The binder covered a surface of strands and loops on an IPExxxVDY family protein from Sphingobacteriaceae. That surface offered exposed backbone for strand pairing and hydrophobic patches bordered by charged side chains.

The target sequence was: MNKKFLKLELDFDFILLSITSQLRDYRLCHYINKALDFNFEKVDDHEITFVGQSPKFYSKYLYYIEEVTPFYYLISNKGSDGYLIPELKGSDYFVIIKDFIDDEDLQYFIQTARNIPDIQAIVELDPTKLKSKENLIF

The starting design, a 91-residue minibinder, was: SSLLLQLKEDEEKGEYLFIIVVAKKKKKGVEISQGHIIGIPLSLSKEEMIKEANKFFDKVAKKNPDVSKEEIKEAKEEAKEYIKKIKKAQQ

The binder's first strand paired with target L6 and L8, its third paired with target T49 and V51, and its second lay against target F50, I137 and F138. All structures and binding outcomes here were computed, not measured. Each round modified the best design so far, called the reference.

## Round 1: L3I/E52W

The binder was changed by L3I/E52W. Its first-strand L3 had grazed target L6, and its first-helix E52 had rested on target V51. What followed for predicted binding was impairment. W52 still met V51, but I3 had no steady contact, and binder L5 lost its backbone bond to target L8, suggesting disturbed strand pairing.

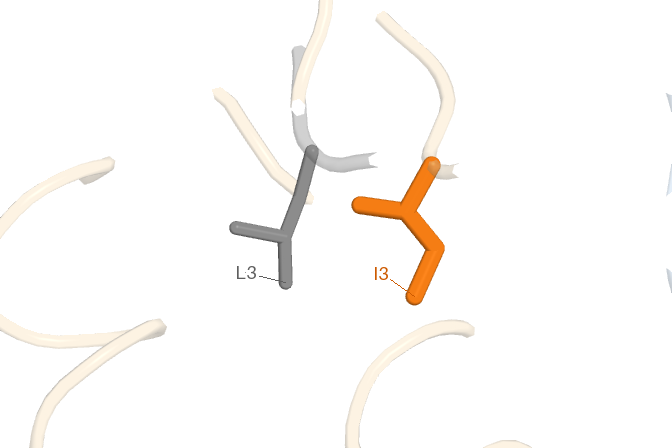
L3I is shown with the old side chain gray and the new one orange; target residues, blue in these close-ups, are too distant to appear. Dashes in these pictures mark polar contacts in a single prediction; the text counts only contacts that most of the models share.

## Round 2: S33A

Third-strand S33 had lightly touched target K60, Y73 and F138. With S33A, the binder was predicted to bind far more loosely. No reliable pose emerged. Alanine lacks only serine's hydroxyl, so that polar group probably mattered despite its faint contacts.

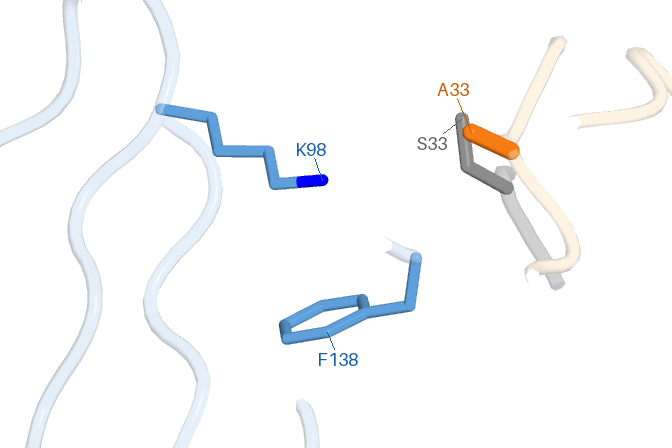
S33A is shown with target K98 and F138.

## Round 3: G35A/K85R

Third-strand G35 had brushed target H46, E47, I137 and F138, while second-helix K85 had no lasting contact. Judged against the reference, the G35A/K85R variant's modelled hold was looser. Its placement was uncertain. An added methyl may have crowded the glycine site, though neither substitution was tested alone.

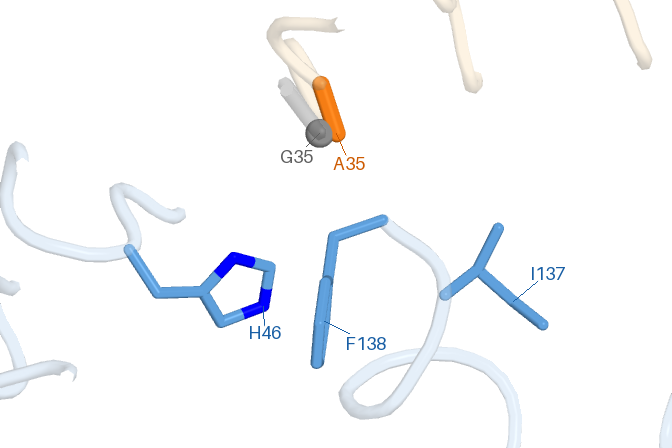
G35A is shown with target H46, I137 and F138.

## Round 4: S2K/S33T

First-strand S2 had no stable contact, and S33 had only skimmed the target. As far as predicted binding went, S2K/S33T was beneficial, and it became the reference. K2 stayed unengaged, but T33 hydrogen-bonded to the backbone of target F138. Binder S1 and E78 also gained packing on target L6 and F5, respectively. Threonine keeps the hydroxyl and suits strands, a plausible explanation, although the credit belonged to the pair.

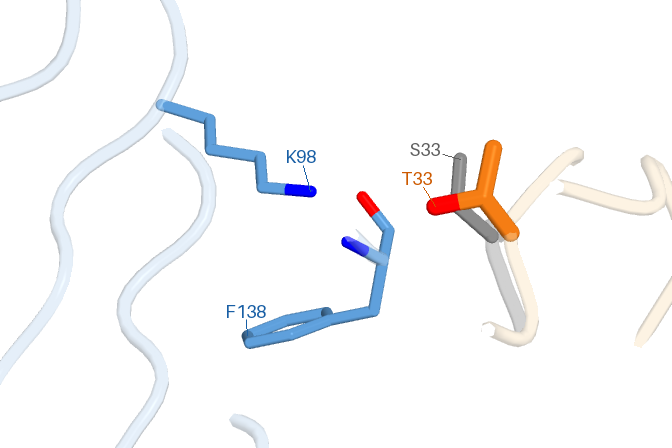
S33T is shown with target K98 and F138.

## Round 5: L3I

Binder L3 now grazed target F5 and L6. Carrying L3I alone, the binder was predicted to bind worse than the reference. I3 only brushed L6. Binder T33 gained a hydrogen bond to target K98, but binder S1, L4 and L5 lost their interactions with target L6. Branching beside the backbone apparently unsettled this strand.

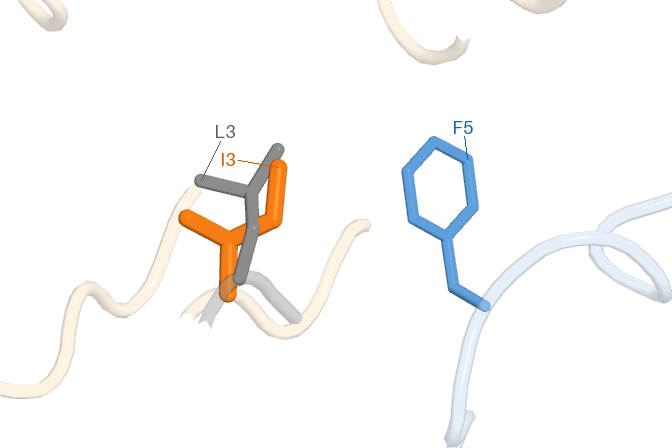
L3I is shown with target F5.

## Round 6: E52L/E78N

Next came E52L/E78N. Binder E52 had packed against target V51, and second-helix E78 had formed a salt bridge with target K3 while touching F5. The predicted result was severe impairment. The complex had no dependable pose. Losing the salt bridge may have contributed, but so may leucine at position 52.

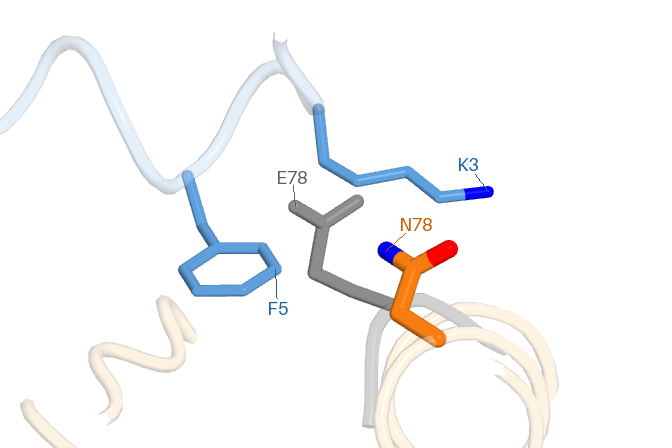
E78N is shown with target K3 and F5.

## Round 7: S1N/Y16F

Terminal S1 had rested on target L6, and second-strand Y16 on target F50. With S1N/Y16F, modelled binding was much looser. F16 kept its partner, but N1 found none. Binder L5 lost its backbone bond to target L6, and binder E12 its salt bridge to target K131. Either the altered terminus or the missing tyrosine hydroxyl could have been responsible.

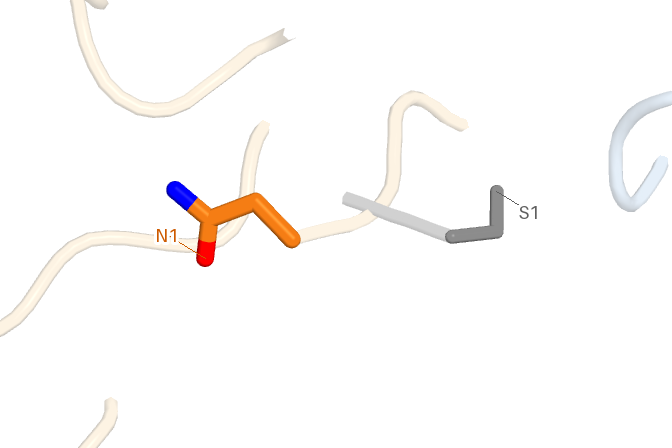
S1N is shown with the old binder laid onto the new pose and no target residue near enough to draw.

## Round 8: L5A/I20K

Binder L5 had touched target F5 and paired with the backbone of L6 and L8; second-strand I20 had nestled against target L8, E134 and I137. Against the reference, the predicted hold of L5A/I20K was far looser. No convincing pose remained. Trimming one hydrophobic side chain and charging another probably spoiled a largely nonpolar contact.

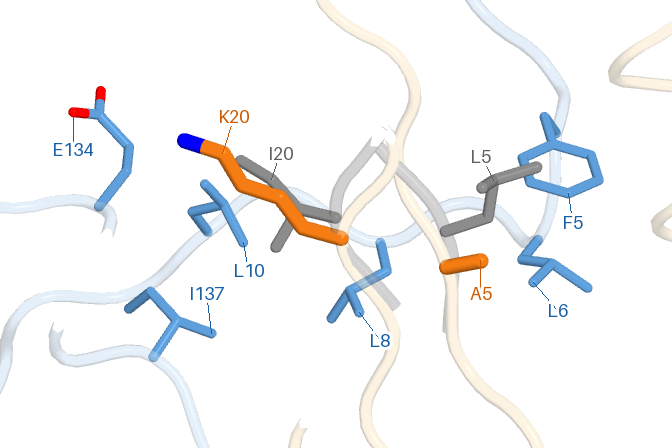
L5A/I20K is shown with target F5, L6, L8, L10, E134 and I137.

## Round 9: V30F/T33L

In the third strand, V30 had packed against target Y64 and F71, and T33 had bonded to target F138. For computed binding, V30F/T33L was strongly detrimental. The binder could not be placed reliably. Both side chains grew and the hydroxyl vanished, so crowding or the lost bond could explain it.

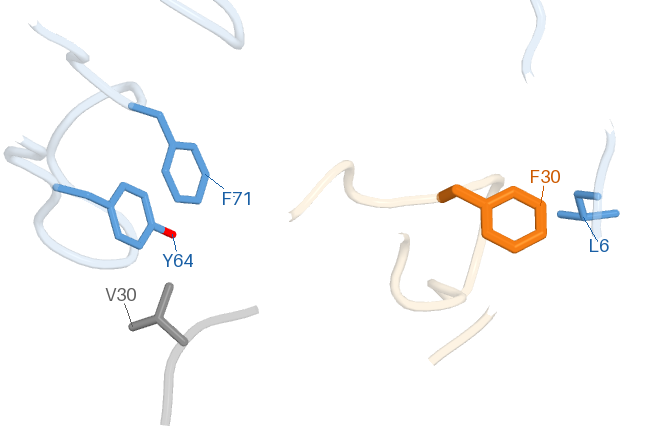
V30F is shown laid onto the earlier design's pose, with target L6, Y64 and F71.

## Round 10: K26S/A79V

Neither second-strand K26 nor second-helix A79 had touched the target consistently. Carrying K26S/A79V, the binder was expected to bind far worse than the reference. Its pose was unresolved. The contacts offered no explanation, though valine might have strained the binder's own helix.

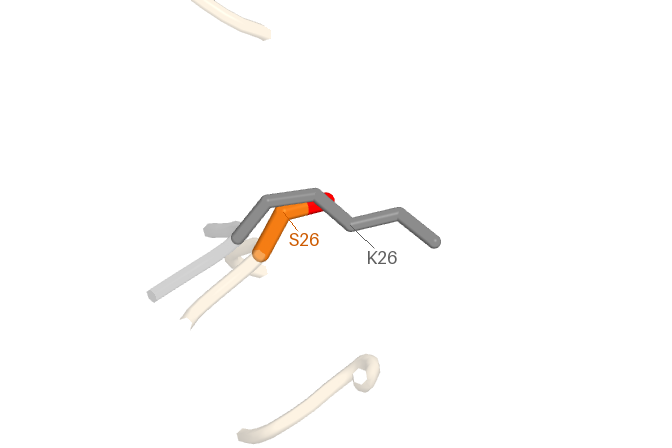
K26S is shown, with no target residue close enough to draw.

## Round 11: L4I

The substitution L4I altered a first-strand leucine that had lain against target L6 and L8. Predicted binding suffered a large impairment. I4 made no steady contact, binder S1 left target L6, and binder L5 lost its backbone bonds to target L6 and L8. The two side chains are isomers, so shape evidently mattered beyond hydrophobicity.

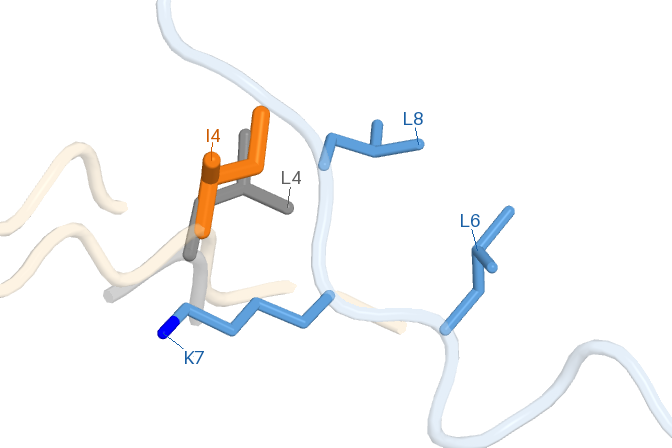
L4I is shown with target L6, K7 and L8.

## Round 12: Y16H/T33N

Binder Y16 had leaned on target F50, and T33 had bonded to target F138. With Y16H/T33N, the binder was predicted to bind more loosely. H16 still packed on F50, whereas N33 merely brushed F138. Asparagine seemed a poor stand-in for the hydroxyl, although histidine may have shared the cost.

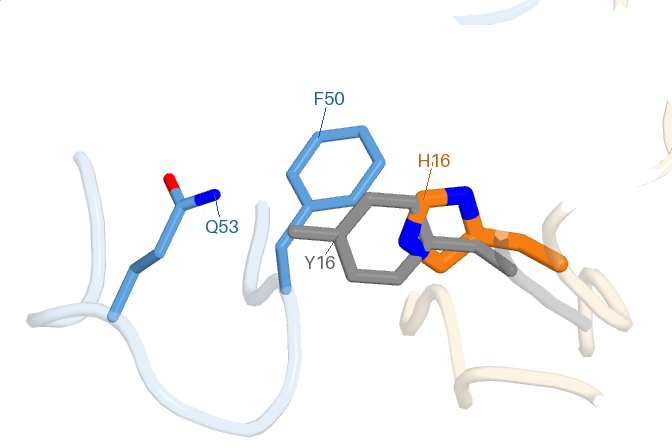
Y16H is shown with target F50 and Q53.

## Round 13: V30Q

Binder V30 had sat against target Y64 and F71. Relative to the reference, the V30Q variant's computed hold was looser. Q30 kept both partners and reached target E66, while binder S1 lost target L6. A flexible polar side chain probably suited this aromatic patch less than compact valine did.

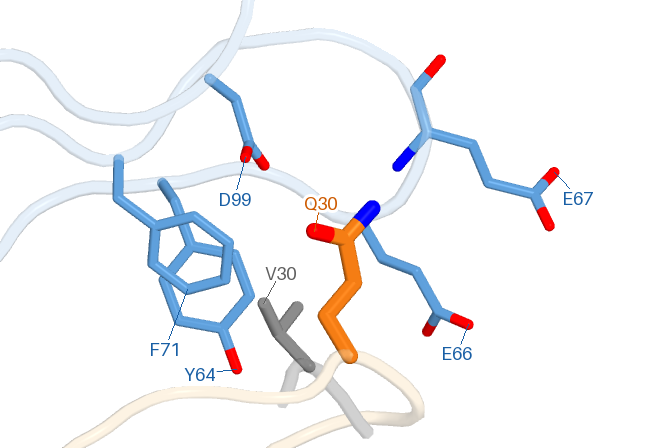
V30Q is shown with the old binder laid onto the new pose, near target Y64, E66 and F71.

## Round 14: Y16N

Binder Y16 had laid its ring against target F50. For predicted binding, Y16N was highly detrimental. No trustworthy pose was found. Phenylalanine and histidine had both preserved this contact, albeit in lower-ranked variants, which suggested that a ring helped maintain it.

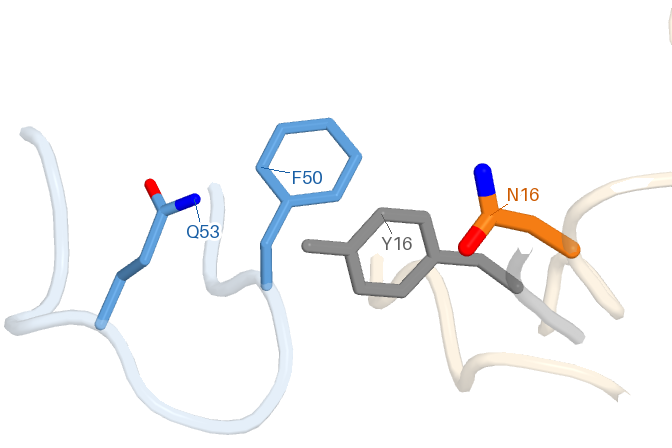
Y16N is shown with target F50 and Q53.

## Round 15: S1N/K27W

Binder S1 had touched target L6, while second-strand K27 had no steady partner. Carrying S1N/K27W, the binder was predicted to bind far better, and it became the reference. N1 packed on target F5, and W27 spread across target E41, V43 and L62. Binder L5 gained packing on target L6 and binder I32 on target L62, while binder E74 and E78 lost target K4 and F5, respectively. Tryptophan's broad ring plausibly covered unused surface, but it was never tested without S1N.

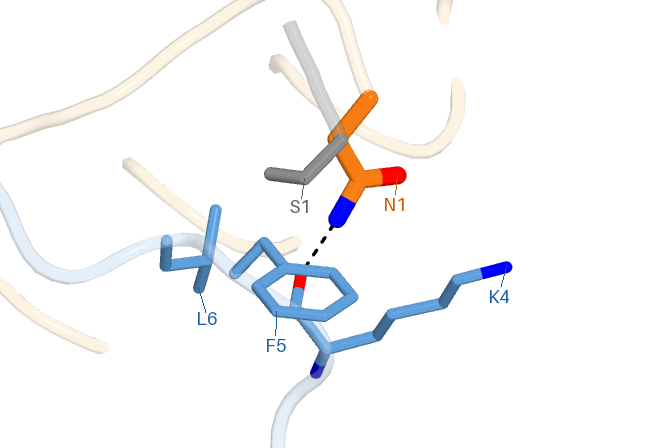
S1N is shown with target K4, F5 and L6.

## Round 16: K63E

The substitution K63E reversed the charge of a first-helix lysine that had initially formed a salt bridge with target E47 but by now scarcely touched it. What followed was a predicted enhancement, and the variant became the reference. E63 sat near the like-charged E47, so local chemistry did not explain the gain. The first strand shifted, however: binder L5 lost its pairing, N1 bonded to the backbone of target L6, and K2 packed on target L6 and L8.

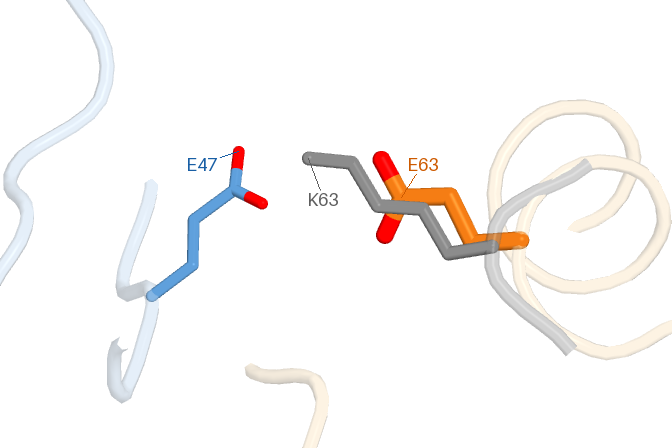
K63E is shown with target E47.

## What the target wanted

The best design came from round 16 and carried S1N/S2K/K27W/S33T/K63E. Its modelled interface was confident, and its predicted binding was far better than the start's.

Its sequence was: NKLLLQLKEDEEKGEYLFIIVVAKKKWKGVEITQGHIIGIPLSLSKEEMIKEANKFFDKVAKENPDVSKEEIKEAKEEAKEYIKKIKKAQQ

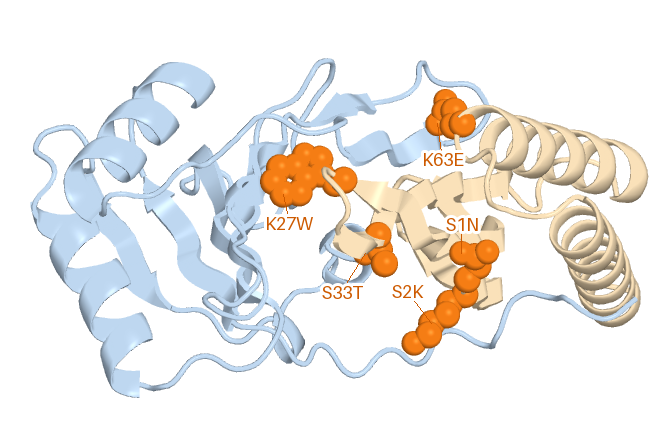
The final complex is shown with the target pale blue, the binder pale orange and the side chains that differ from the start as orange spheres.

The predictions favored backbone pairing at both sites: binder N1 and L3 with target L6 and L8, and binder I37 and G39 with target T49 and V51. Between them, binder I20 and V22 supplied hydrophobic packing around target L8, I137 and F138. Salt bridges lined the edges, including binder K8 to target E134 and binder K25 to target D44.

On the binder, they favored leucine at positions 3 and 4, tyrosine at 16 against target F50, and compact valine at 30 against target Y64 and F71. Position 33 appeared to prefer a small hydroxyl-bearing side chain, although its bond to target F138 was not evident in the final model. Tryptophan at 27, together with N1, accompanied the largest gain, and glutamate beat lysine at 63 for unclear reasons.

They argued against isoleucine at 3 or 4, removing the ring at 16, glutamine at 30 and alanine at 33. More tentatively, since the evidence came from paired substitutions, they discouraged a charge at 20 and extra bulk at 30, 33 or 35.